# Side-chain swaps in a nanobody against an HPt domain-containing protein from Aliidiomarina

Target sequence: MQGKDAQLDTELLQQYVEILGKEGIAASFITFESMCPQYLQELHGLMGLENETAIRQCAHKMKGSCRSLGFIRLGQSMEVIEKEQWTMAQLEARVSAWGPMMHEDIAAAKAWLANQT

Starting nanobody, numbered sequentially along the chain: QVKLQQSGGGLVQPGGSLRLSCAASESDATIIAMGWYRQAPGNQRELVATILSNGFTRYADSVKGRFTISRDNAKNTVYLQMNNLEPGDTAVYYCNLLGVDDDGDFELYWGQGTQVTVSS

Co-folded model of the target and the binder:
């Protein structure tokens, strides 16, 4: 059973590879990789304004992007921001950890894809 | 929501040609890839051709040199030019689109299907 801390939903990604081929999935990872800095920039701006409602809405979009492309733990971390109670210090710590985790998980996804036939 | 409307197809003799079209509805979705898939009775669906937003194309080995995928970005329409058709090309052809919707979700959309029949 893949838990909250699993990196990738490889069953979902395998279905995508069968339907779109490896090149289409690779393009999806590139698109996701380009979206993440924009999401983080928006989130940091909203944190500076302490606009909790907008922060939760941004996290909701980030969660959807993650889950729809099989990034399990990245999505779970955004669900915490979207749905749970937190202080600004807790929020900042989570967002700071998310960036490095996102890079690690995108690299894992690309490595996984390279090993598919 | 993106909607895909297919046109083209029909009955053709071996060696003939057909051109399939698939138009995507207007939307704010960012298109990553469009493509063509086919399914013959009793077989699994197979990828025929894909075109990425950057223009990269890929073809199944069985259609290389005979089929050409192209895209009109102004009309959000993908085409499949099918030349030198063979009876083995008989199938329902589906277009698809992978995009990122307004909510940031990666979504795969399908057209309704278009029958292509190659028969002597």
């Amino acid at each position: 059973m893949q838990g909250k801390d699993a990196q990738l939903d490889t069953e979902l990604l395998q279905q995508y590879v069968e339907i779109l081929g490896k090149e289409g999935i690779a393009a999806s990872f590139i698109t996701f990789e380009s979206m993440c800095p924009q999401y983080l920039q928006e989130l940091h701006g909203l944190m500076g304004l302490e606009n909790e409602t907008a922060i939760r809405q941004c996290a909701h979009k980030m969660k959807g992007s993650c889950r729809s492309l099989g990034f399990i733990r990245l999505g779970q971390s955004m669900e915490v921001i979207e749905k749970e109670q937190w202080t600004m210090a807790q929020l900042e710590a989570r967002v700071s950890a998310w960036g490095p985790m996102m890079h690690e998980d995108i690299a894992a996804a690309k490595a996984w894809l390279a090993n598919q036939t | 929501q993106v909607k895909l409307q297919q046109s083209g197809g029909g009955l053709v003799q071996p060696g003939g040609s057909l051109r399939l079209s698939c138009a995507a509805s207007e939307s704010d979705a960012t298109i990553i890839a469009m493509g063509w898939y086919r399914q013959a009775p009793g077989n699994q669906r197979e990828l025929v051709a894909t075109i990425l937003s950057n223009g990269f194309t890929r073809y199944a080995d069985s259609v290389k040199g005979r089929f050409t995928i192209s895209r009109d970005n102004a009309k959000n329409t993908v085409y499949l030019q099918m030349n030198n058709l063979e009876p083995g090309d008989t199938a329902v052809y589906y277009c698809n689109l992978l995009g990122v919707d307004d909510d940031g979700d990666f979504e795969l959309y399908w057209g309704q299907g278009t029958q292509v029949t190659v028969s002597s």

All structures and effects on binding are computed estimates, and none has been tested experimentally.

## L98R and F106M

In the binder's CDR3 loop, Leu98 packs against target Leu20. Phe106 lies against target Ser28, Thr31, Phe32, Met35, Ser68 and Leu69, and makes a backbone hydrogen bond to Ser68.

Judged against the parent sequence (the best design so far), this candidate's predicted hold is far looser. No reliable pose emerges. Placing a charge beside a leucine and removing a well-packed ring could each be costly.

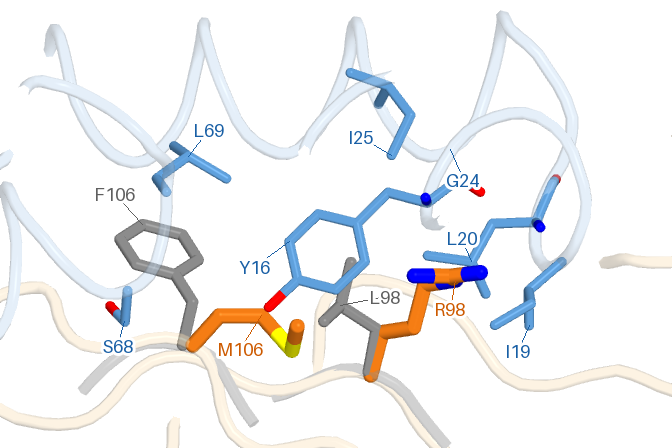
F106M and L98R overlaid on the parent pose, with old side chains gray, new ones orange, and target residues including Leu20 and Leu69 blue. Dashes in these pictures mark polar contacts in a single prediction; the text goes by what most predictions agree on, which may be fewer bonds.

## L52I, D103E and F106W

Binder Leu52, in CDR2, contacts target Ala27, while Asp103 in CDR3 grazes target Lys61. Phe106 is the broadly packed ring.

The bottom line is much poorer predicted binding. The model finds no dependable placement, so no single swap can be blamed, though each alters side-chain shape or size.

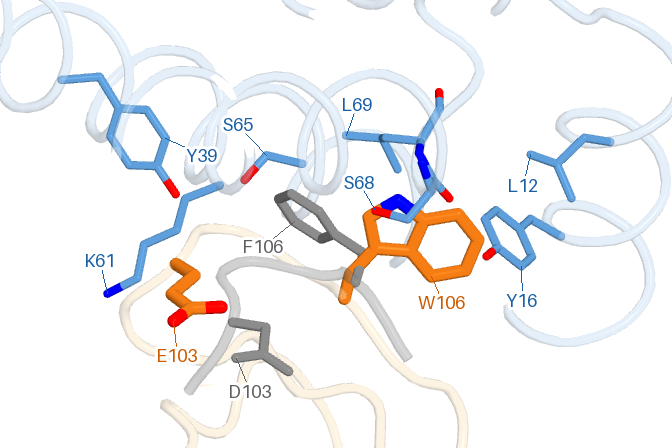
F106W and D103E overlaid on the parent pose near target Tyr16, Lys61 and Ser68.

## L98N, D103T and G104N

Binder Leu98 rests on target Leu20, Asp103 brushes target Lys61, and Gly104 hydrogen-bonds through its backbone to target Ser65.

This is probably a much worse binder, with no settled pose. Losing the nonpolar side chain at 98 is one plausible cause among the three.

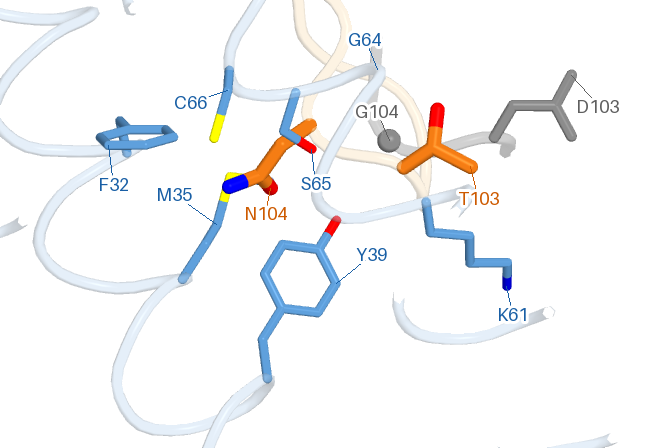
G104N and D103T overlaid on the parent pose near target Tyr39, Lys61 and Ser65.

## F106I

This swap replaces only the binder ring that spans target Ser28, Met35 and Leu69.

It is predicted to make the nanobody bind far worse, and the pose becomes uncertain. Isoleucine is hydrophobic too, but its short, branched shape probably cannot cover the same surface.

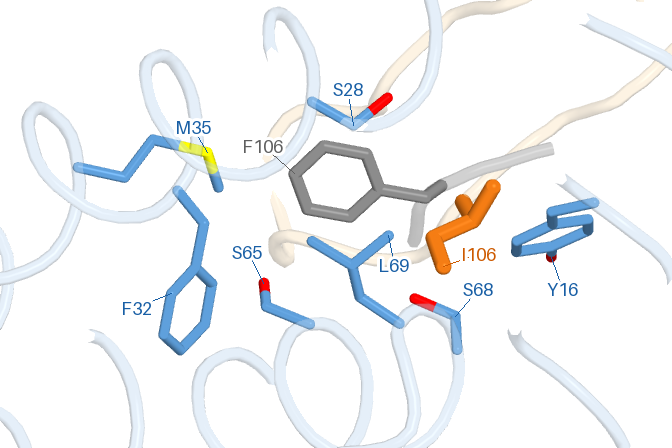
F106I overlaid on the parent pose near target Ser28, Met35 and Leu69.

## G104S

Binder Gly104, whose backbone bonds to target Ser65, receives a small polar side chain.

The candidate is expected to engage the target less strongly than the parent sequence. It lacks a trustworthy pose, so contacts cannot explain the loss.

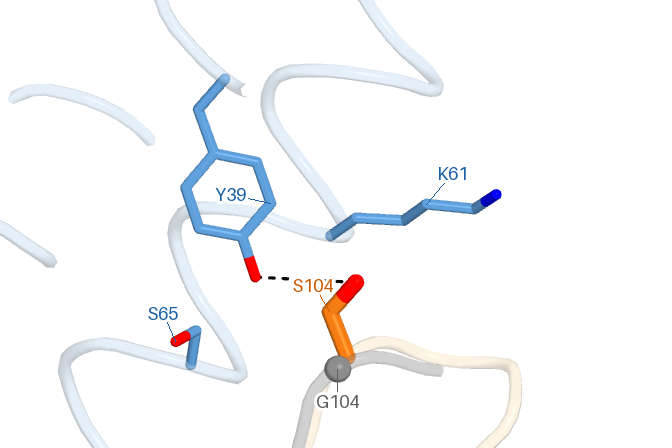
G104S beside target Tyr39, Lys61 and Ser65.

## R58S, G104L and F106P

Binder Arg58, in CDR2, forms a salt bridge with target Glu23. Gly104 and Phe106 make backbone bonds to target Ser65 and Ser68.

Relative to the parent sequence, this is a far poorer binder in the prediction, with no clear placement. Proline removes both an aromatic ring and a backbone NH, but the other swaps may also contribute.

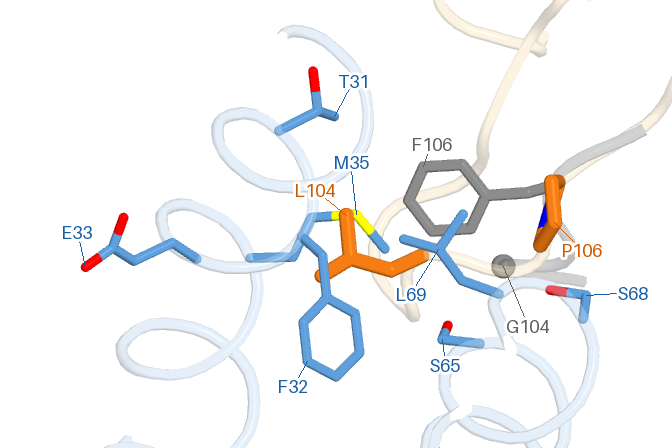
F106P and G104L overlaid on the parent pose near target Phe32, Ser65 and Ser68.

## F106L

Leucine replaces the binder phenylalanine that lies against target Met35, Leu69 and their neighbors.

The modeled hold is far looser, and no convincing pose appears. Together with F106I, this suggests that the site needs a broad, flat ring as well as hydrophobicity.

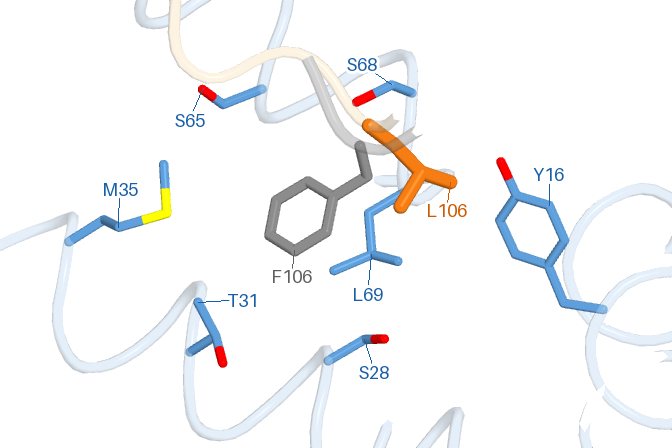
F106L overlaid on the parent pose near target Ser28, Met35 and Leu69.

## D103R

This swap reverses the charge of binder Asp103, which only skims target Lys61.

The upshot is much poorer predicted binding, without a reliable pose. Repulsion from the lysine is possible, although so light a contact hardly explains so large a loss.

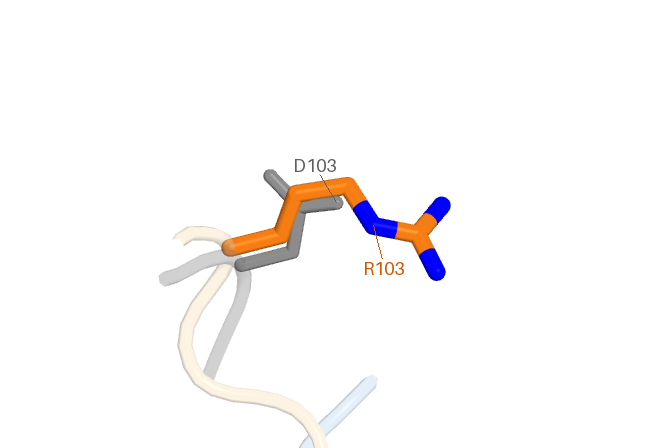
D103R overlaid on the parent pose, with no target residue close enough to be drawn.

## D105V

Binder Asp105, in CDR3, packs against target Gly64.

The candidate is probably a far better binder and becomes the parent sequence. Val105 only lightly contacts target Gly64, Ser65 and Ser68, while binder framework residue Leu47 gains packing on target Ile19 and Leu20. Removing a carboxylate from beside an uncharged surface may spare the cost of stripping away its water.

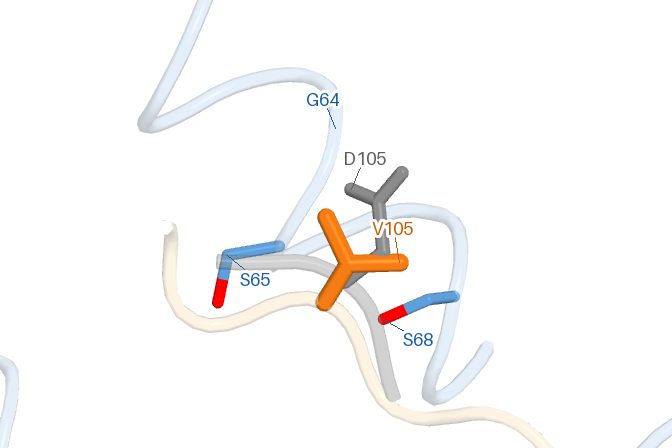
D105V beside target Gly64, Ser65 and Ser68.

## F106Y

A hydroxyl is added to binder Phe106, whose packing partners include target Ser28, Ser68 and Leu69.

The nanobody is predicted to bind about as before, so the swap is not kept. Tyr106 hydrogen-bonds to target Ser28 and retains the backbone bond to Ser68, but leaves Thr31, Phe32 and Met35. As the pose shifts, binder Tyr37 bonds to target Glu18 and binder Thr50 to the backbone of target Ile19. Binder Ile32 loses target Ala27, and Leu47 loses its new contacts. Gains and losses appear to cancel.

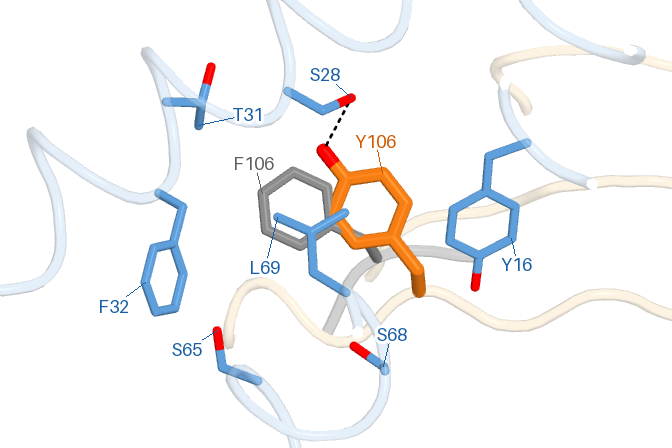
F106Y among target Ser28, Ser68 and Leu69.

## A29L, N96I and F106Y

Binder Ala29, in CDR1, has no persistent target contact. Asn96, at the base of CDR3, grazes target Ile19 and Leu20, and Phe106 packs as before.

This candidate is expected to engage the target more strongly, and all three swaps enter the parent sequence. Tyr106 and the shifted pose repeat the previous contact changes. Leu29 makes no lasting contact, whereas Ile96 packs on target Ile19. Since F106Y alone is about neutral, that nonpolar pairing is a plausible source of the gain, though N96I is not tested separately.

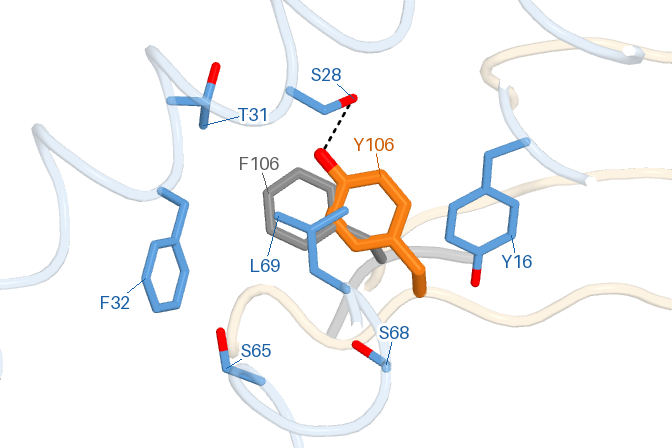
F106Y with target Tyr16, Ser28, Ser68 and Leu69.

## R58A

In the shifted pose, binder Arg58 lies against target Leu20 and Gly21.

Relative to the parent sequence, alanine gives a far poorer predicted binder, with no dependable pose. Arginine's long side chain probably supplies packing that a methyl group cannot reach.

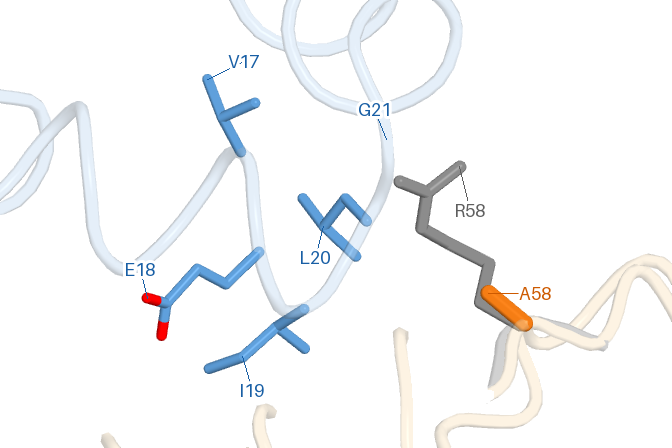
R58A overlaid on the parent pose beside target Glu18, Leu20 and Gly21.

## I32L, Y106P and E107Y

Binder Ile32, in CDR1, contacts target Leu20. Tyr106 bonds to target Ser28 and Ser68, while Glu107 has no regular partner.

The computed hold is far looser. The pose moves, putting Leu32 on target Tyr16 and Pro106 on target Leu12, with Tyr107 unengaged. Binder Asp103 trades target Tyr39 and Lys61 for a salt bridge to Lys63, and binder Asp102 bonds to target His60. These new polar contacts apparently cannot offset losing the ring and binder Tyr37's packing on target Ile19.

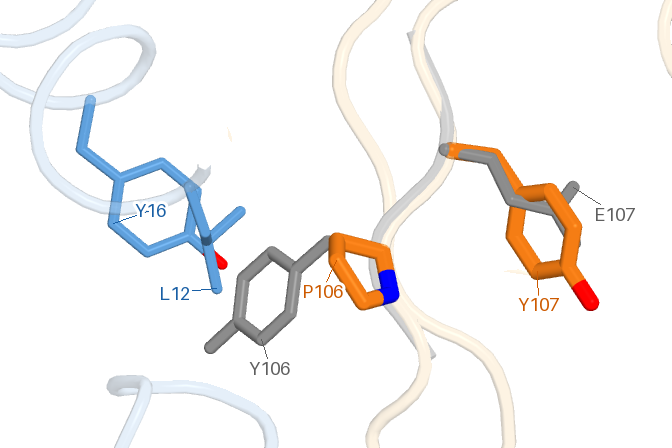
Y106P and E107Y near target Leu12 and Tyr16, with the old binder overlaid on the new pose.

## I32L and F56G

Binder Ile32 packs on target Leu20, and Phe56 in CDR2 now has no persistent contact.

The verdict is improved predicted binding, and both swaps join the parent sequence. Leu32 keeps target Leu20, and Gly56 remains out of contact. Binder Leu98 gains target Ile19, and binder Tyr106 gains target Tyr16. The interface may seat more snugly, but neither swap can be credited alone.

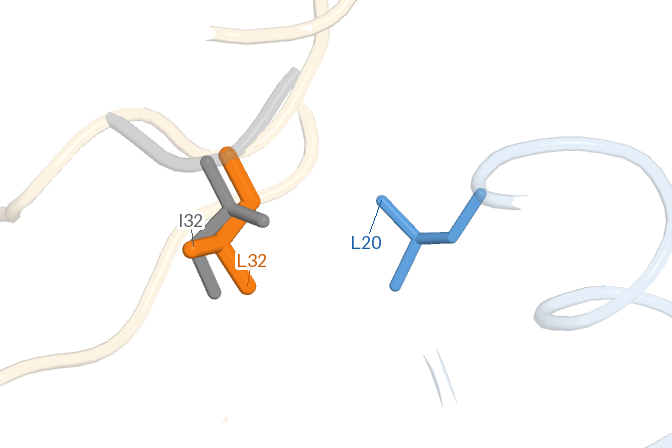
I32L beside target Leu20.

## A33D, V105L and L108I

Binder Ala33, in CDR1, brushes target Ile19 and Leu20. In CDR3, Val105 contacts target Gly64, and Leu108 rests on target Gln15 and Ile19.

This is probably a much worse binder, and its placement is unresolved. A carboxylate beside two nonpolar residues is a likely liability, though the two shape changes could also matter.

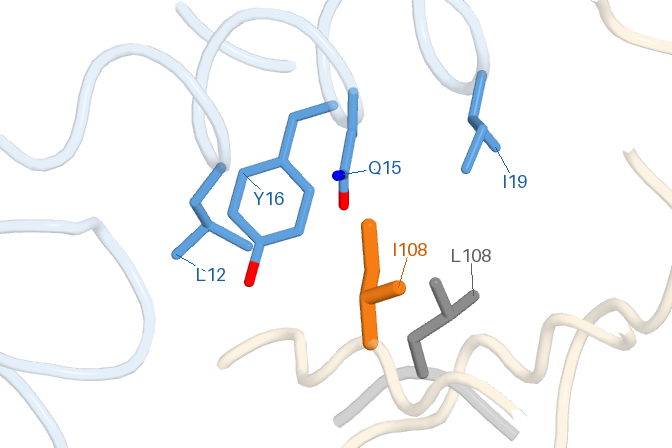
L108I beside target Gln15, Tyr16 and Ile19.

## G104D

Binder Gly104 meets target Ser65 through a backbone hydrogen bond.

Aspartate is predicted to leave binding essentially unchanged and is not carried forward. Asp104 keeps that bond and adds one to target Tyr39, perhaps just repaying the cost of desolvating its charge. Glycine is therefore not the only residue accommodated here.

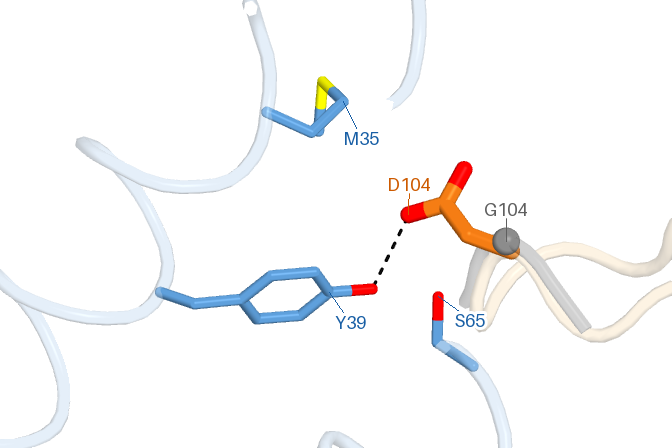
G104D beside target Met35, Tyr39 and Ser65.

## T30I, V105T and Y106W

Binder Thr30, in CDR1, has no regular contact, and Val105 lies on target Gly64. Tyr106 packs on target Tyr16, Ser28, Ser68 and Leu69, bonding to both serines.

The candidate is expected to engage the target less strongly than the parent sequence. Ile30 stays unengaged, and Thr105 adds a bond to the backbone of target Ser65. Trp106 also reaches target Leu20 and Ile25 but loses the Ser28 hydrogen bond. Binder Leu32 and Leu98 lose target Leu20 and Ile19, respectively, so the larger ring may disturb nearby packing, although its effect is not isolated.

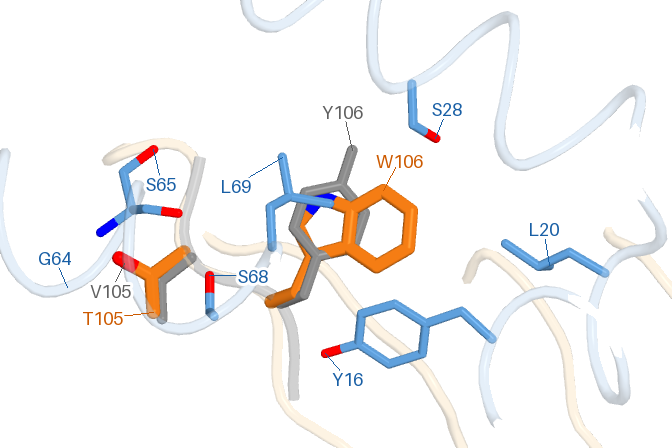
Y106W and V105T among target Leu20, Ser28, Gly64 and Ser65.

## The resulting design

The best design carries A29L, I32L, F56G, N96I, D105V and F106Y. It is predicted to bind far better than the starting nanobody, with a confidently modeled interface.

Final sequence: QVKLQQSGGGLVQPGGSLRLSCAASESDLTILAMGWYRQAPGNQRELVATILSNGGTRYADSVKGRFTISRDNAKNTVYLQMNNLEPGDTAVYYCILLGVDDDGVYELYWGQGTQVTVSS

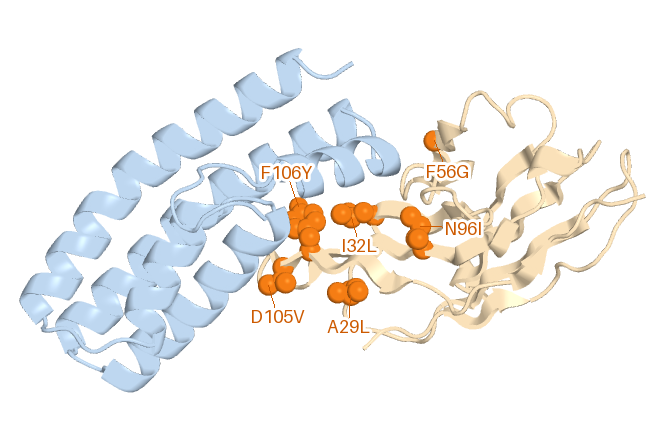
The final complex, with the target pale blue, the binder pale orange and changed side chains as orange spheres.

## What this target wants

The predictions favor nonpolar cover for target Ile19 and Leu20, supplied by binder Leu32, Leu52, Ile96, Leu98 and Leu108. Around that patch, binder Tyr37 and Arg58 hydrogen-bond to target Glu18, and Thr50 bonds to the backbone of target Ile19.

At binder position 106, they favor phenylalanine or tyrosine against target Ser28, Ser68 and Leu69. Beside it, valine is preferred to aspartate at 105, glycine or aspartate serves at 104, and Asp103 sits by target Tyr39 and Lys61.

The modeled results argue against aliphatic residues at 106, arginine at 103, serine at 104 and alanine at 58. Less certainly, because those swaps come in combinations, they discourage proline or tryptophan at 106 and polar or charged residues at 33 and 98. An added hydrogen bond does not by itself ensure better predicted binding.